Student: The target is low calcium response locus protein S: MAILKQAESGVPVPELCREHSMSSASFYKWRAKFGGMDTSMIKRMKELEDENQRLKKMYAEERLKAELRKEAYSAPINLASADKIVDAA
The starting design is an 84-residue minibinder: PSLAERAANEGLTPEESIEVAVEQVRLLARHRELSRRAAAGEGTEAEEREMARIVARVGELFRMLSKRNQQIFRRVMREVAGAQ

Predicted complex (target, then binder):
Amino acid sequence: MAILKQAESGVPVPELCREHSMSSASFYKWRAKFGGMDTSMIKRMKELEDENQRLKKMYAEERLKAELRKEAYSAPINLASADKIVDAA
Amino acid sequence: PSLAERAANEGLTPEESIEVAVEQVRLLARHRELSRRAAAGEGTEAEEREMARIVARVGELFRMLSKRNQQIFRRVMREVAGAQ
Repeated sequence: MAILKQAESGVPVPELCREHSMSSASFYKWRAKFGGMDTSMIKRMKELEDENQRLKKMYAEERLKAELRKEAYSAPINLASADKIVDAA
Repeated sequence: PSLAERAANEGLTPEESIEVAVEQVRLLARHRELSRRAAAGEGTEAEEREMARIVARVGELFRMLSKRNQQIFRRVMREVAGAQ
């Protein structure tokens, strides 16, 4: 993955080959196999990360609701007082 | 760092948000009990001071919650009150 990022940043191919101890033929073969796959994989990884973050937020909200209901049903509160105190905030 | 500092700088984690919200409910329940005692003529000056501290603390805790979690808190409290 580092070699892909270096190539995308504009590092010349001869320099990449020297740095990573590979022939230019090996580099182009590697890029053909993994460059397109890396780009597609990076896009899919970002999509999955975004969906994961969305699901985590949804889960966190449902946890909050569940814990609040549990606590509120176990001990009576005065809604009028609760609204007044919370609204003053 | 305090929860208030974390809320101001980074926002609370989900676990911290739950902890803060649940503490508000516990304080509100305590406030209701103290209010009941005061109305029954059983309250003390110490209990009146405690009620004032609870009001201040609940406000502080509520402001630590994100705007979205504040909406959730109010909605659930109204839901529970409507069921009772």
How does it sit?

Tutor: Every structure and binding outcome here is a prediction from modeling, not a measurement. The binder's second and fourth helices lie along the target helix spanning A60 to Y73, with binder I18, A21, I72 and V76 around target L64 and L68, and salt bridges alongside. Binder L28, V55, V58 and F62 meet the next target helix, around I85 and V86.

Student: Real talk, is E15K with F62H bad news for binding?

Tutor: No, the prediction is neutral, and the starting design remains the running best. Binder position 15 loses its salt bridge to target R63, while histidine replaces phenylalanine against target V86. Neither original side chain appears essential.

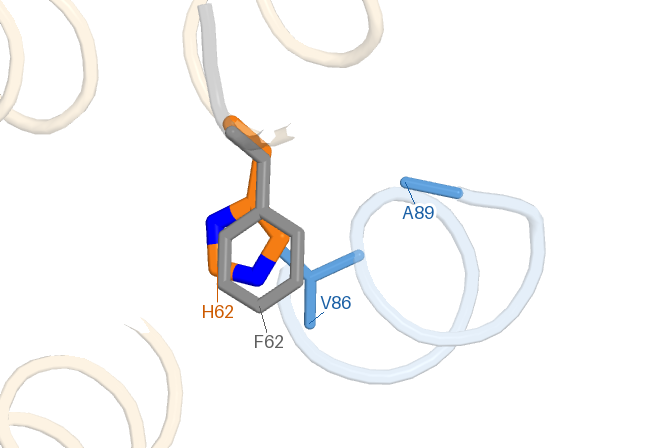
F62H beside target V86 and A89, with the old side chain gray, the new one orange and target residues blue. Only one of the repeated predictions is pictured each time, with dashes for its possible hydrogen bonds; the description keeps to bonds found in a majority of the models.

Student: Could I18Q give the binder a tighter hold?

Tutor: No, a far looser predicted hold. Binder I18 nestles against target R63, L64 and E67, and the mutant cannot be placed reliably. A polar amide probably suits that leucine and its neighbors' carbon stems poorly.

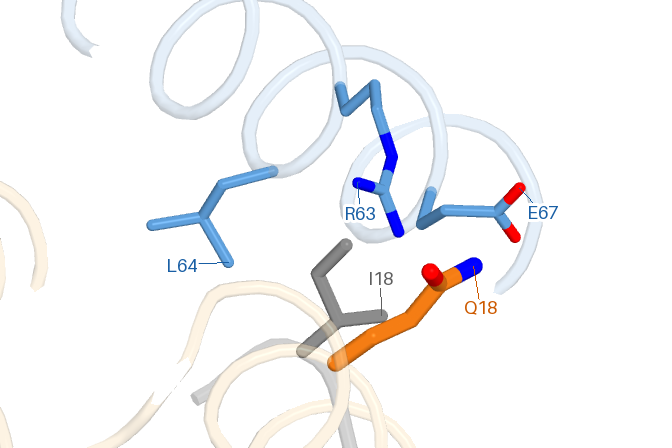
I18Q laid onto the earlier design's pose, near target R63, L64 and E67.

Student: What happens to affinity when R32N and V55A are introduced?

Tutor: Predicted affinity rises, and this mutant becomes the running best. Binder R32 lies along target loop residues P76, I77 and N78; the shorter asparagine keeps the latter two and hydrogen-bonds to P76's backbone. Alanine at 55, like valine, touches target I85. The new bond may help, but neither change is tested alone.

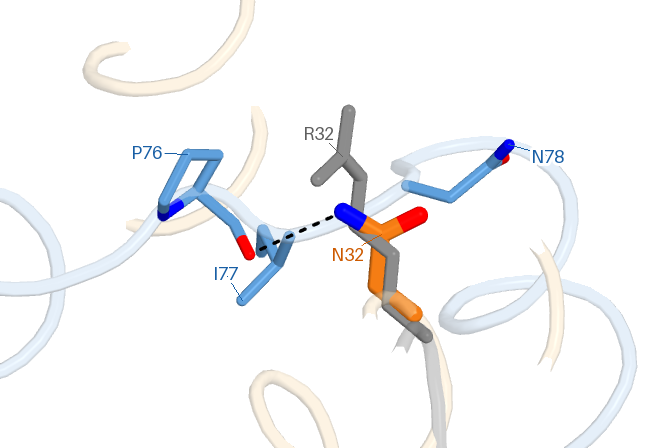
R32N beside target P76, I77 and N78.

Student: Tell me plainly whether V25R with R74K helps or harms.

Tutor: It harms predicted binding badly. Lysine at binder 74 preserves the salt bridge to target D87. Arginine at 25 keeps valine's contacts with target E71 and A72, reaches I77 and bonds to the A72 and A75 backbones. However, binder N32 loses its bond to target P76, and binder V22 and A55 lose contacts. The bulky arginine may disturb the fit, though the paired changes leave that uncertain.

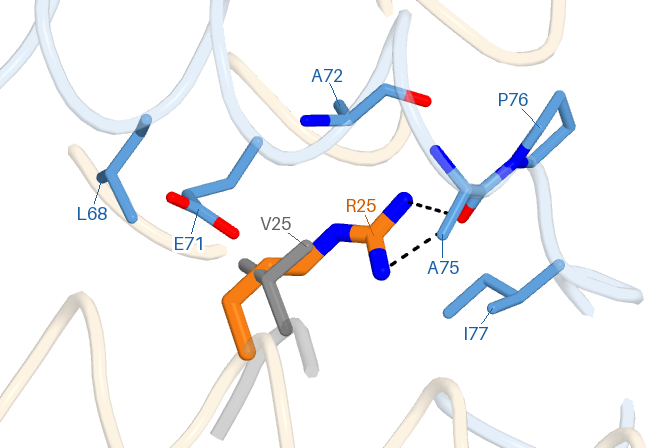
V25R among target L68, E71, A72, A75, P76 and I77.

Student: Tell me whether the L28I mutant gains or loses affinity.

Tutor: It loses predicted affinity. Both side chains touch target I77 and A82, but binder N32 shifts from target P76 and I77 to S81, and binder A55 leaves target I85. Isoleucine branches nearer the backbone, which may unsettle its neighbors.

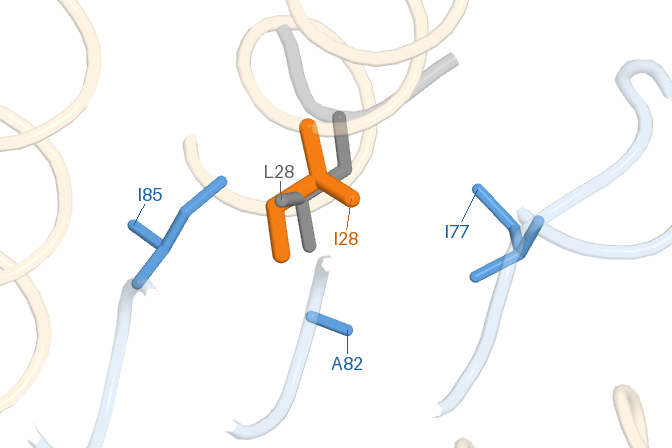
L28I near target I77, A82 and I85.

Student: If we make R26N and H31F, do we lose affinity?

Tutor: Yes, predicted affinity falls. Binder R26 forms a salt bridge with target E71, which asparagine only grazes. Phenylalanine at 31 keeps target I85 and adds S81, while binder V22 and M77 lose contacts. The missing bridge is a plausible cause, but I cannot separate the changes.

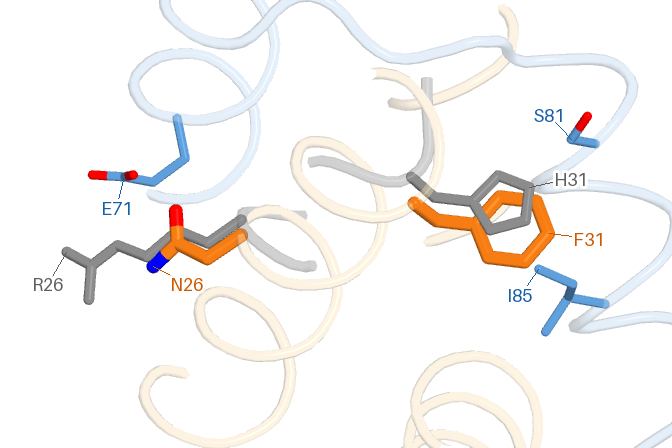
H31F and R26N with target E71, S81 and I85.

Student: Real talk, is L28N bad news?

Tutor: Yes, predicted binding suffers. Leucine's contacts with target I77 and A82 give way to a faint brush with N78, S81 and A82. Binder H31 also loses target I85. This spot seems to need hydrophobic bulk that asparagine lacks.

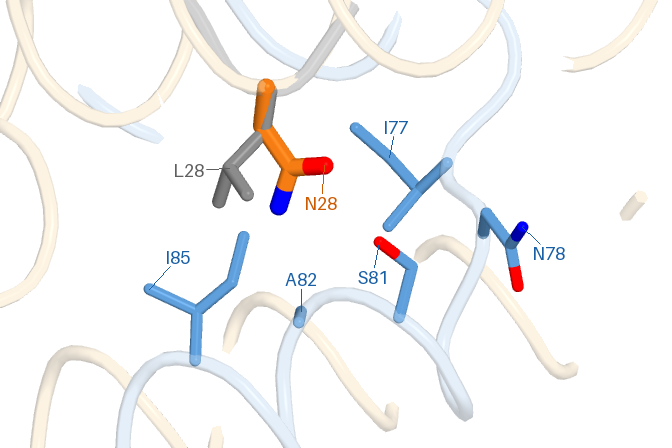
L28N near target I77, N78, S81, A82 and I85.

Student: Could F62V tighten the hold?

Tutor: No, the modeled hold stays similar, so we keep phenylalanine. Valine still meets target V86 and adds A89, while other contacts come and go. Together with the histidine mutant, this suggests binder position 62 is tolerant.

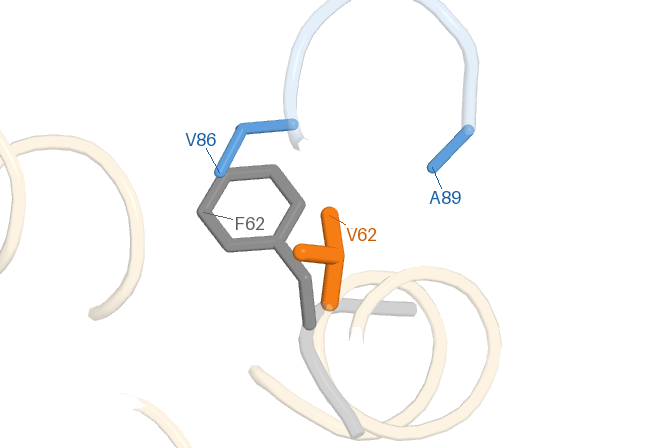
F62V beside target V86 and A89.

Student: What happens to affinity with S17A?

Tutor: Predicted affinity holds steady, and serine stays. Either residue at binder 17 only skims target L64, so the hydroxyl probably contributes little.

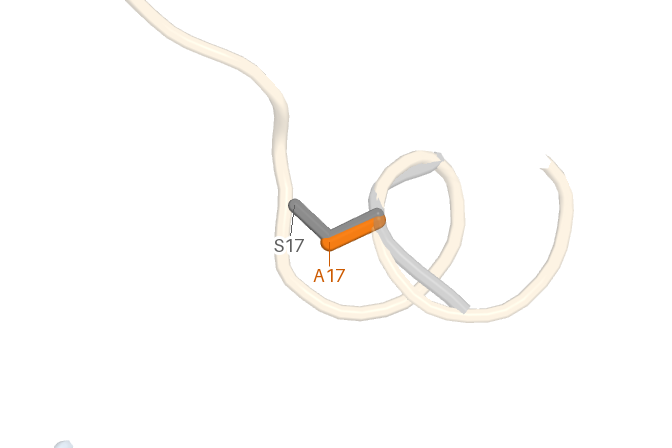
S17A, with no target residue close enough to draw.

Student: Plainly, does G59Q help or harm?

Tutor: It helps predicted binding and joins R32N and V55A in the running best. Glycine, in the binder's third helix, hardly reaches the target. Glutamine rests against target I85, A88 and A89 and hydrogen-bonds to I85's backbone, while binder F62 gains target A89. It probably fills unused space, and it generally suits a helix better than glycine does.

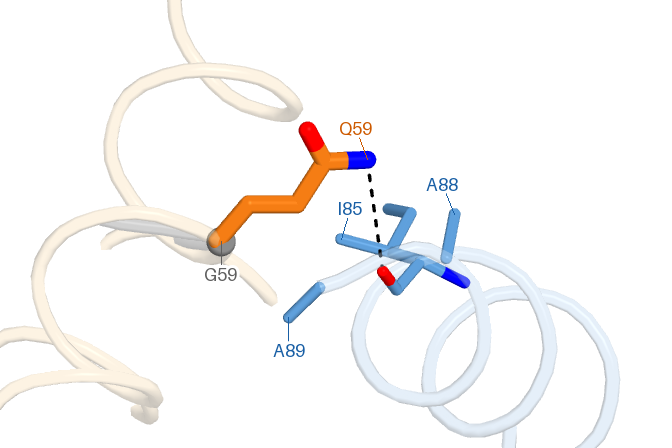
G59Q beside target I85, A88 and A89.

Student: Does the mutant with I18W and Q59K gain or lose affinity?

Tutor: It loses affinity in the model. Tryptophan at binder 18 keeps target R63 and L64, trades E67 for Y59 and bonds to A60's backbone, while binder E15's salt bridge disappears. Lysine at binder 59 gives up target A88 and the bond to I85. An oversized ring, the lost bond or both could be responsible.

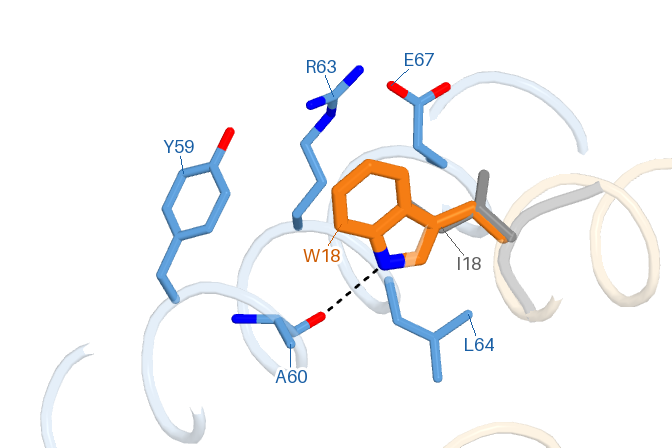
I18W among target Y59, A60, R63, L64 and E67.

Student: If we make R74E and R78Y, do we lose affinity?

Tutor: Yes, computed affinity drops. Binder 74 goes from a salt bridge with target D87 to placing a like charge beside it. Tyrosine at 78 keeps arginine's contact with target L79 and adds a hydrogen bond to D83. Repulsion may outweigh that addition, though neither change is isolated.

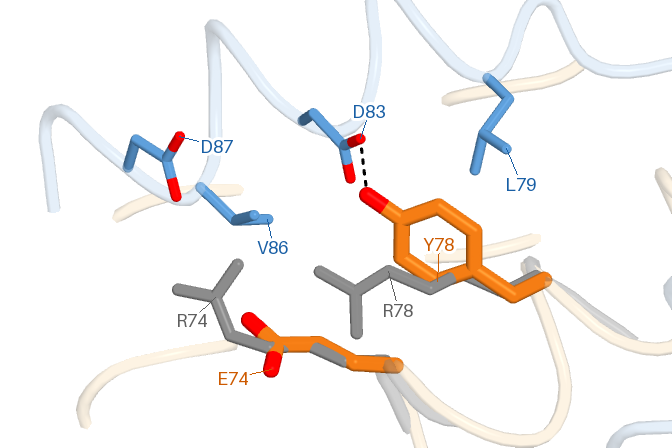
R74E and R78Y near target L79, D83, V86 and D87.

Student: Real talk, is V80F bad news?

Tutor: Yes, binding is expected to suffer. Binder V80 sits against target A72 and Y73. Phenylalanine keeps both and reaches R69, but binder A83 loses target Y73. The ring may be too large for a close fit.

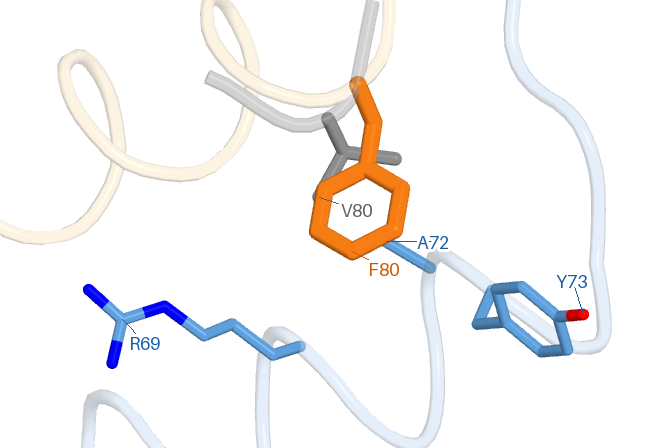
V80F beside target R69, A72 and Y73.

Student: Could E15Y give a tighter hold?

Tutor: No, the predicted hold is much the same, and glutamate stays. Tyrosine gives up the salt bridge to target R63 and finds no lasting partner. As a lone change, it is clearer evidence that this bridge is dispensable.

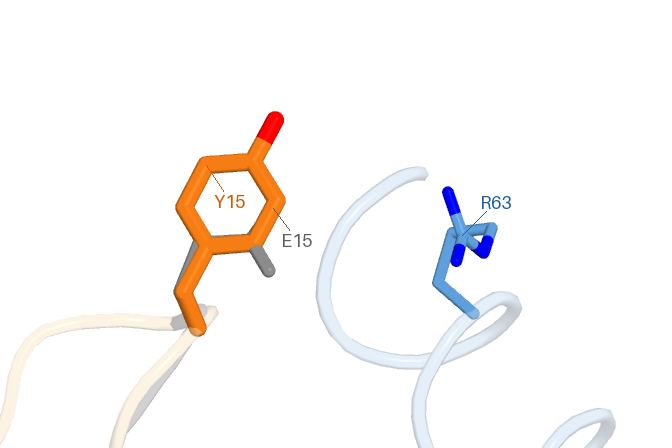
E15Y near target R63.

Student: What happens to affinity when A21E and V58E go in?

Tutor: Predicted affinity falls sharply. Binder A21 and V58 touch target L68 and I85 respectively, and the mutant yields no trustworthy arrangement. Burying a charge against either hydrophobic side chain is probably costly, so either change could be to blame.

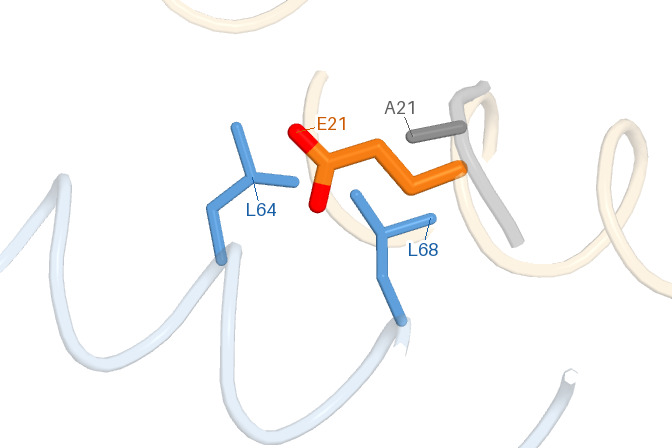
A21E laid onto the earlier design's pose, near target L64 and L68.

Student: Tell me plainly whether E15L with L28A helps or harms.

Tutor: It greatly harms predicted binding. Leucine at binder 15 loses the bridge to target R63, and alanine at 28 keeps target A82 but loses I77. Binder N32's bond to target P76 also goes, as do the close contacts of binder A55 and Q59 with target I85. Since position 15 tolerates other replacements, L28A is the likelier cause.

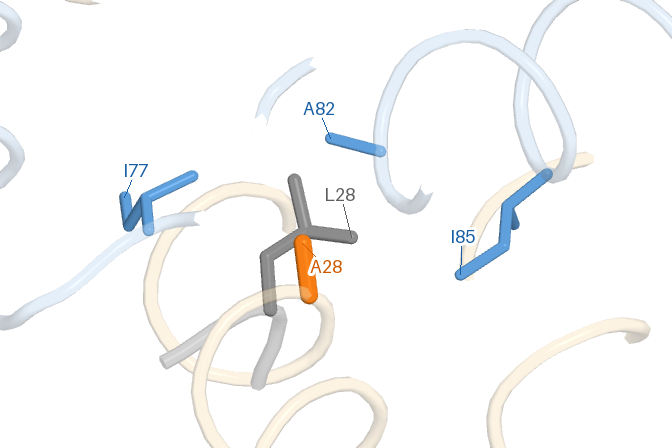
L28A near target I77, A82 and I85.

Student: Which design is best overall?

Tutor: The one carrying R32N, V55A and G59Q: PSLAERAANEGLTPEESIEVAVEQVRLLARHNELSRRAAAGEGTEAEEREMARIAARVQELFRMLSKRNQQIFRRVMREVAGAQ
It is predicted to bind far better than the start, with a confidently modeled interface.

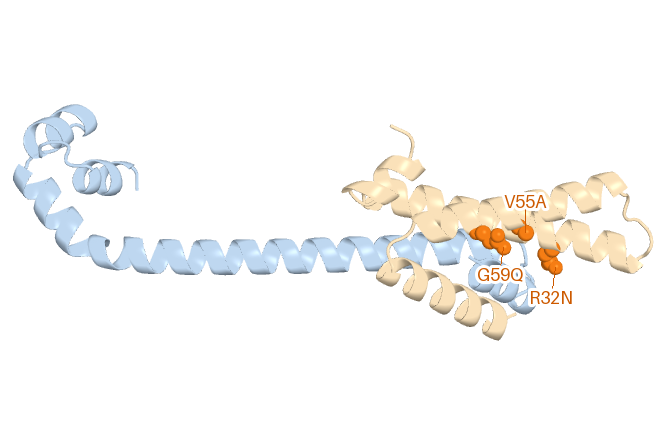
The final complex, with the target pale blue, the binder pale orange and side chains that differ from the start as orange spheres.

Student: So what does this target want from a binder?

Tutor: The predictions favor well-fitted hydrophobic side chains at the center: isoleucine at binder 18 against target L64, leucine at 28 against target I77 and A82, and valine at 80 against target A72 and Y73. Glutamine at binder 59 is favored for reaching target I85 and its backbone.

Less certainly, because the changes come in pairs, they favor asparagine at binder 32 with alanine at 55, small nonpolar residues at 21, 25 and 58, and positive charges at 26 and 74 facing target E71 and D87. Binder positions 15, 17 and 62 accept some variation.

They argue against polar or charged groups on the hydrophobic patches, a negative charge beside target D87, reshaping binder L28, and adding bulk where a smaller residue already fits.